# Side-chain substitutions in a minibinder for GTP:AMP phosphotransferase

The target is mitochondrial GTP:AMP phosphotransferase from Protostomia.

Target sequence: MLPKKLIRAVILGPPASGKGTISNRISKQFNLKHLSAGDLLRSQIALETSAGMQAQKYIEKGNLVPDIVVVELISNELKELEKNGWVLDGYPRTIVQAKDLVKNYKIDAAICLDVPDDEIISRISGRWLHMPSGRVYNTEWNPPLIHGFDDPTGEPLIQRPDDHPGVIKRRLENYHRNMESILRMFYEEGILYKFRGRETNALWPLIKDQFNNIIKND

Starting minibinder: MTEEEIFKKIKEVMDEFFDLLDDDFDDLEEEDEEKKGKKLKENYELFYKVLKGIYIKLIESGNFASAKKVEEKMEKVEFQLKMFDEFERLQ

All structures and binding effects here are computed predictions that only experiments could confirm.

## F18→Q/G53→H

The first mutant, F18→Q/G53→H, is a poorer predicted binder than the starting design, our initial reference. In the binder's first helix, F18 rests against target D162 and R171. Glutamine keeps these neighbors and adds hydrogen bonds to target R160 and R171. In the second helix, H53 reaches target E60 and hydrogen-bonds to the K61 backbone. The new bonds may not repay the loss of an aromatic ring, though either substitution could be responsible.

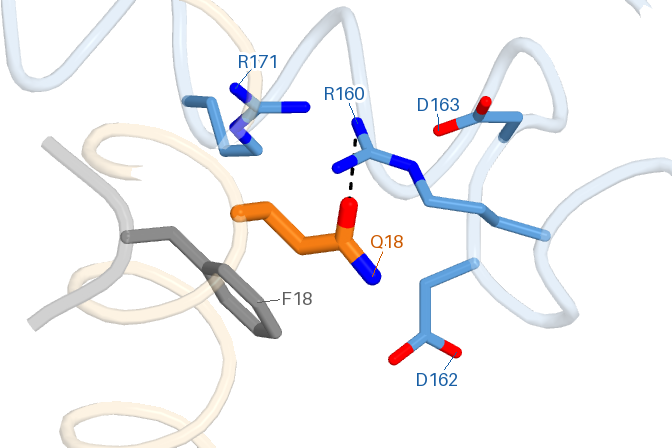
F18→Q beside target R160, D162 and R171, with the old side chain gray, the new one orange and target residues blue. These views use one predicted model apiece and draw its polar contacts as dashes; the text goes by what most predictions agree on, which may be fewer bonds.

## L40→I

L40→I is predicted to be neutral, so the reference stays. Leucine, in the binder's second helix, lies against target L129 and M131, while isoleucine only grazes M131 and G134. The looser fit costs nothing evident, suggesting some tolerance of hydrophobic shape here.

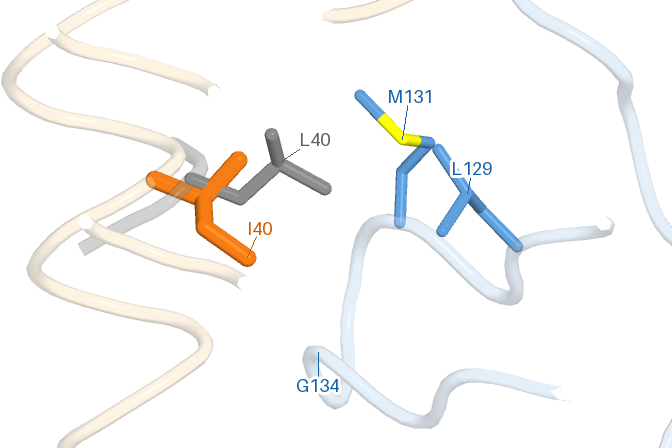
L40→I with target L129, M131 and G134.

## L20→F/N43→H

With L20→F/N43→H, the modelled interaction gets weaker. Binder L20 touches target L41 and forms a backbone-to-backbone hydrogen bond with G38. Phenylalanine reaches further, to target A37, V70 and R93, but that bond disappears. Binder H43 also gives up the hydrogen bond N43 made to target R42. Either loss might outweigh the extra packing.

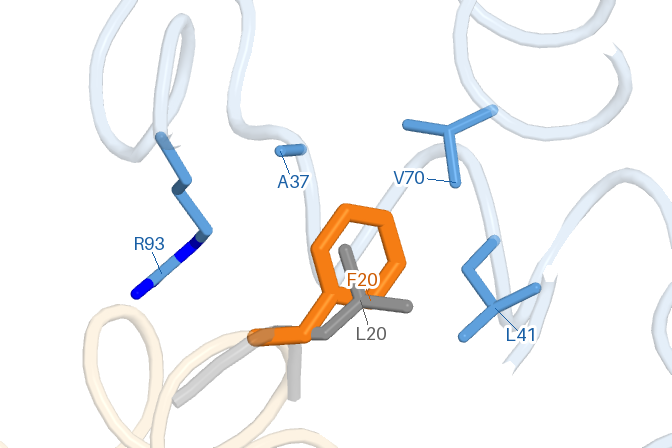
L20→F among target A37, L41, V70 and R93.

## L20→E/F87→I

L20→E/F87→I is expected to hurt. Glutamate at binder position 20 touches target G38 but loses both the backbone bond and the L41 contact. In the third helix, I87 keeps phenylalanine's contact with target P132 and adds E155. Both replacements of L20 lose the G38 bond, a possible shared cause, although neither is tested alone.

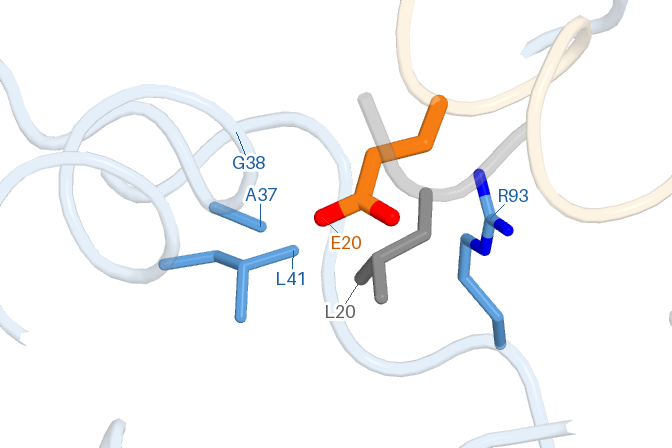
L20→E with target A37, G38, L41 and R93.

## L21→H

Predicted binding is reduced by L21→H. The binder's first-helix leucine sits against target L41, whereas histidine leaves it and only brushes R160. A polar ring is probably a poor replacement in this leucine-to-leucine contact.

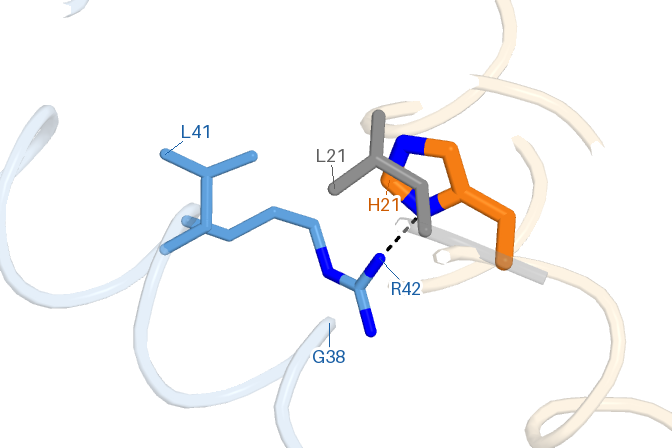
L21→H near target G38, L41 and R42.

## E16→P

E16→P is predicted to be deleterious. Both residues touch target L64, although binder V13 loses its own contact there. Proline lacks the backbone NH that a helix uses for hydrogen bonding, so distortion of the first helix is a plausible cause.

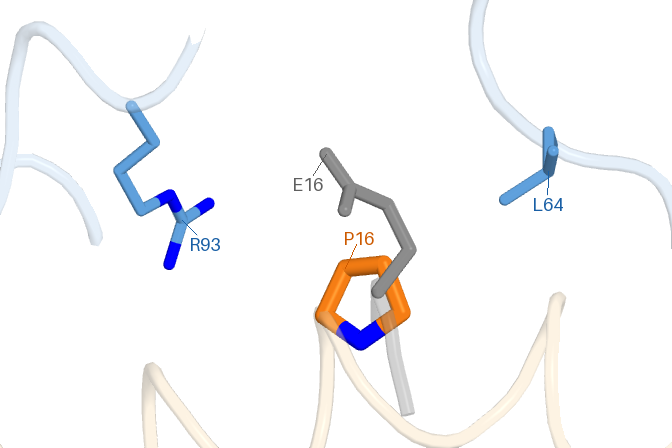
E16→P with target L64 and R93.

## V50→Q

V50→Q is expected to help, and this mutant becomes the reference. Valine, in the binder's second helix, touches only target I59. Glutamine preserves that contact, extends to G62 and hydrogen-bonds to the backbone of N63. Its length and amide tip seem well suited to the edge of a target loop, where backbone groups are available as partners. Elsewhere, binder F18 gains contact with target R160, and binder F25 with L129.

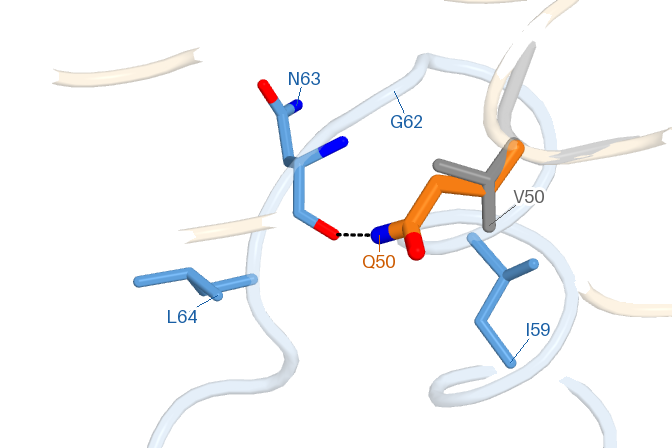
V50→Q with target I59, G62, N63 and L64.

## K49→P/Q50→D

K49→P/Q50→D is a far poorer predicted binder. In the reference, binder K49 skims target Q56, I59 and E60, while Q50 bonds to the N63 backbone. The mutant cannot be placed reliably on the target, so its contacts are unknown. Proline may disrupt the second helix, and aspartate may be too short to stand in for glutamine.

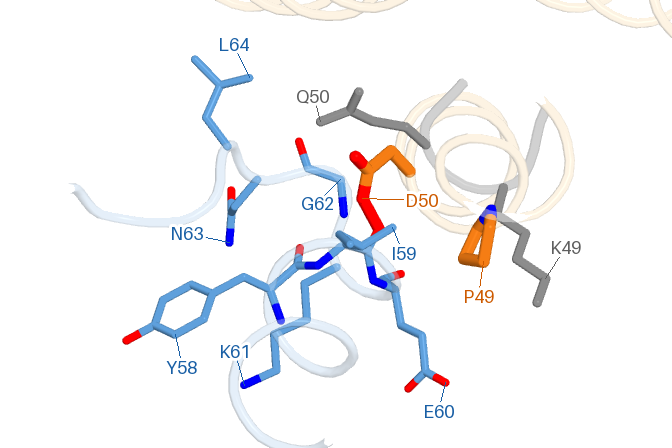
K49→P/Q50→D with the target stretch from Y58 to L64.

## G37→R/L40→F

Predicted binding is essentially unchanged by G37→R/L40→F, and the pair is not kept. In the binder's second helix, R37 meets target P132, which glycine hardly reached. F40 retains leucine's contact with target M131 and adds G134. However, binder E33 and K36 lose contact with target S133 and G134 respectively, so the added bulk may just exchange some contacts for others.

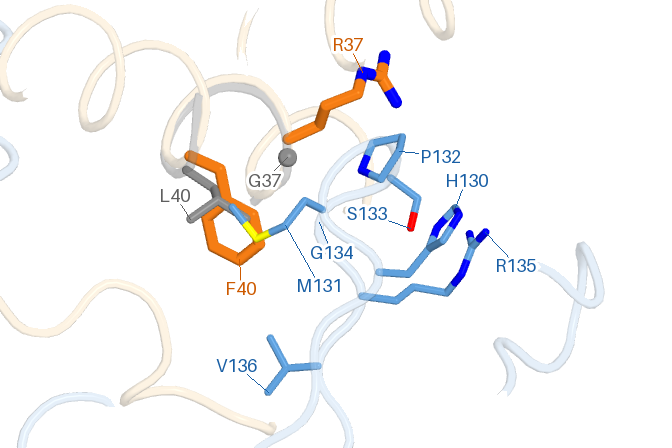
G37→R/L40→F along target H130 to V136.

## D26→S/I54→A

The modelled interaction weakens with D26→S/I54→A. In the reference, D26 at the end of the binder's first helix hydrogen-bonds to the backbone of target G18, K19, G20 and T21. This glycine-rich segment is a typical phosphate-binding motif, a natural home for a carboxylate. Serine loses the network and lies only loosely near target T21 and R127. Binder A54 also gives up most of isoleucine's contact with target G62. The lost network is the likelier cause, but the two effects are not separated.

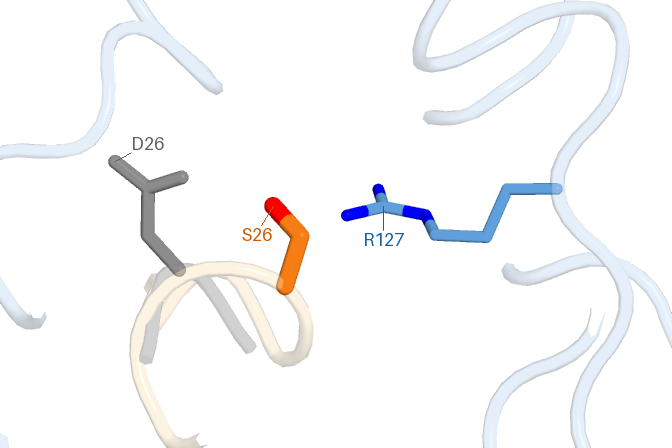
D26→S near target R127, with the old binder laid onto the new pose.

## F18→Q

On its own, F18→Q is predicted to be strongly deleterious. Binder F18 lies against target R160 and D162, but the mutant adopts a different pose, with Q18 hydrogen-bonding to target D39 and R42. Both mutants carrying Q18 fare worse despite new hydrogen bonds, suggesting that the ring supplies packing an amide cannot replace.

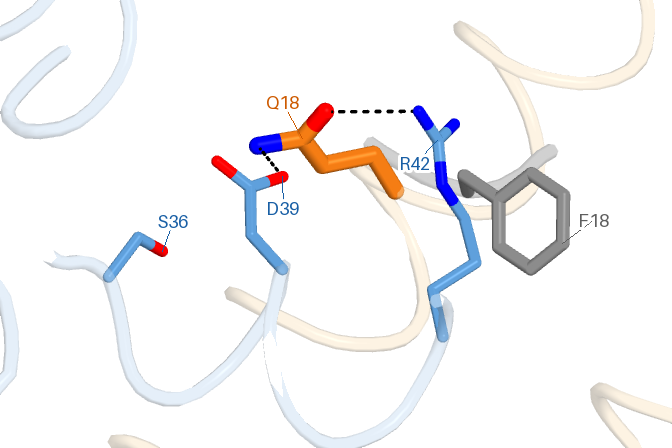
F18→Q with target S36, D39 and R42, the old binder laid onto the new pose.

## D23→E/E30→N

D23→E/E30→N leaves predicted binding about the same, and the reference stands. D23, in the binder's first helix, forms salt bridges with target K19 and R93. The longer glutamate trades them for a hydrogen bond to the target G38 backbone, perhaps an even exchange. Binder position 30 lies in a loop and has no persistent target contact with either side chain.

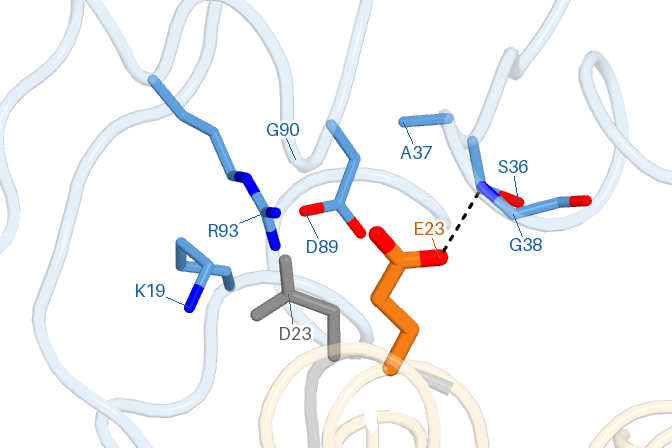
D23→E with target K19, G38, D89 and R93.

## L46→I/E88→D

L46→I/E88→D is expected to hurt. In the binder's second helix, leucine contacts target I45, while isoleucine shifts to I59. Binder F17 loses its contact with I59, and binder D26 its hydrogen bonds to target G20. In the third helix, E88 only grazes target P132 and D88 makes no lasting contact. Altered packing at position 46 seems the more likely cause.

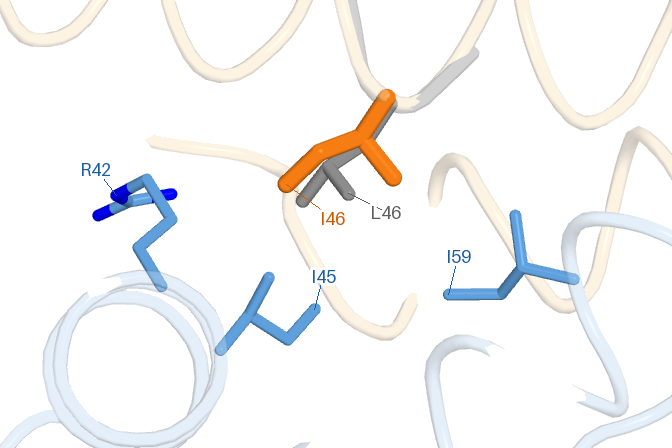
L46→I with target R42, I45 and I59.

## L46→F

L46→F also gives a poorer predicted binder. The ring keeps leucine's contact with target I45, but binder V13 and F17 lose their contacts with target L64 and I59. With isoleucine and phenylalanine mutants both falling short, leucine's shape may matter more here than hydrophobicity alone.

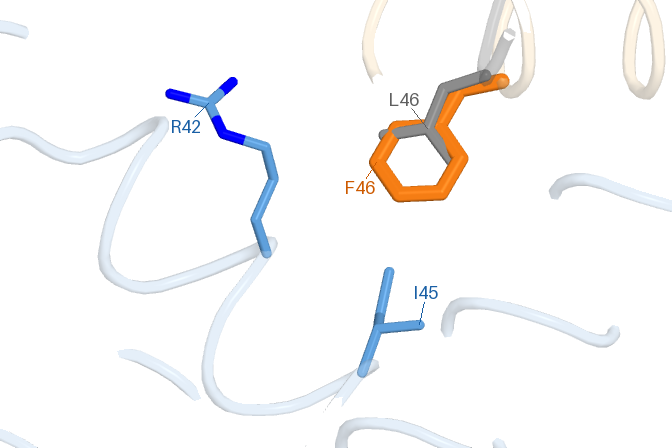
L46→F beside target R42 and I45.

## D23→E/F25→L

With D23→E/F25→L, the modelled interaction gets much stronger, making this the new reference. Binder E23 loses the salt bridge to target K19 but keeps the one to R93, touches S36 and bonds to the G38 backbone, despite sitting near the like-charged D89. Binder F25 lay against target L129 and R160. The smaller leucine keeps L129 and reaches G134 and V136 on the target's strands.

Nearby, binder D19 gains a salt bridge to target R93 and binder L21 meets target M131, suggesting that the first helix settles differently. D23→E was neutral alongside E30→N, which points to L25 or the combination, but F25→L is never tested alone.

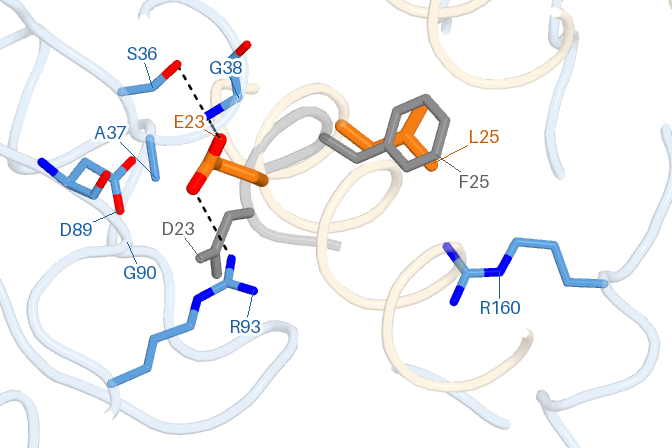
D23→E/F25→L with target S36, G38, D89, R93 and R160.

## E30→N/L40→F

Predicted binding is reduced by E30→N/L40→F, so neither substitution is kept. Binder position 30 still has no stable partner, and F40 again adds target G134 to its M131 contact. Meanwhile, binder L25 loses target G134 and V136. Both substitutions appeared in neutral mutants when position 25 was phenylalanine, so F40 may be competing with the new leucine for the same patch.

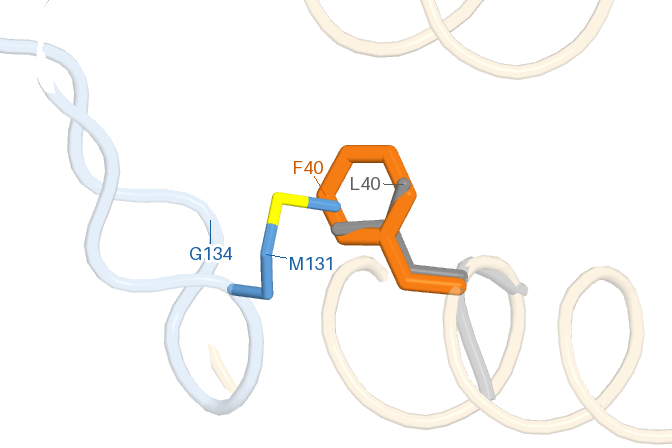
L40→F with target M131 and G134.

## The resulting design

The best design carries D23→E/F25→L/V50→Q. It is a far better predicted binder than the start, with a confidently modelled interface.

Final sequence: MTEEEIFKKIKEVMDEFFDLLDEDLDDLEEEDEEKKGKKLKENYELFYKQLKGIYIKLIESGNFASAKKVEEKMEKVEFQLKMFDEFERLQ

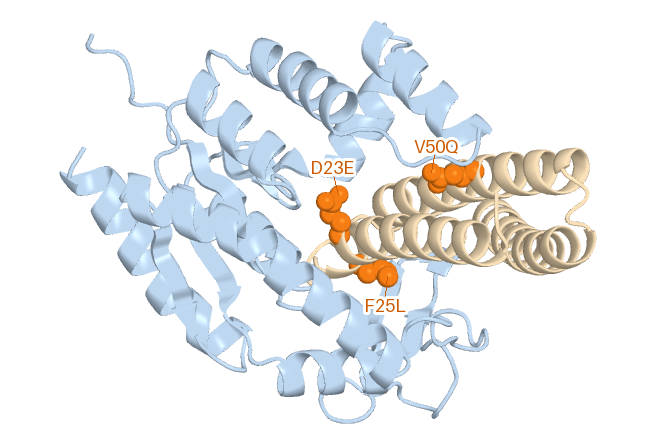
The whole final complex, with the target pale blue, the binder pale orange and the side chains that differ from the start as orange spheres.

## What this target wants from a binder

The predictions favor an acidic first helix facing the target's arginines. Binder D15, E16, D19, D22 and E23 together pair with target R93, R127, R160, R170 and R171, while the carboxylate of D26 nestles against the backbone of the target's glycine-rich segment.

Among those charges, the models favor an aromatic ring at binder position 18, against target R160 and D162, and a hydrophobic side chain at 21. Leucine at 25, combined with glutamate at 23, suits the target's L129/G134/V136 patch.

In the binder's second helix, the preferred residues are leucine at 46, against target I45, and glutamine at 50, which reaches the target N63 backbone. Position 40 takes a hydrophobic residue against target M131, with no predicted gain from going beyond leucine. Binder F84 and F87 cover the region around target P132.

The predictions argue against prolines within the helices, polar replacements for F18 or L21, and extra bulk at 46 or, once L25 is present, at 40. More tentatively, since the evidence comes from paired substitutions, they favor leaving L20 and D26 alone.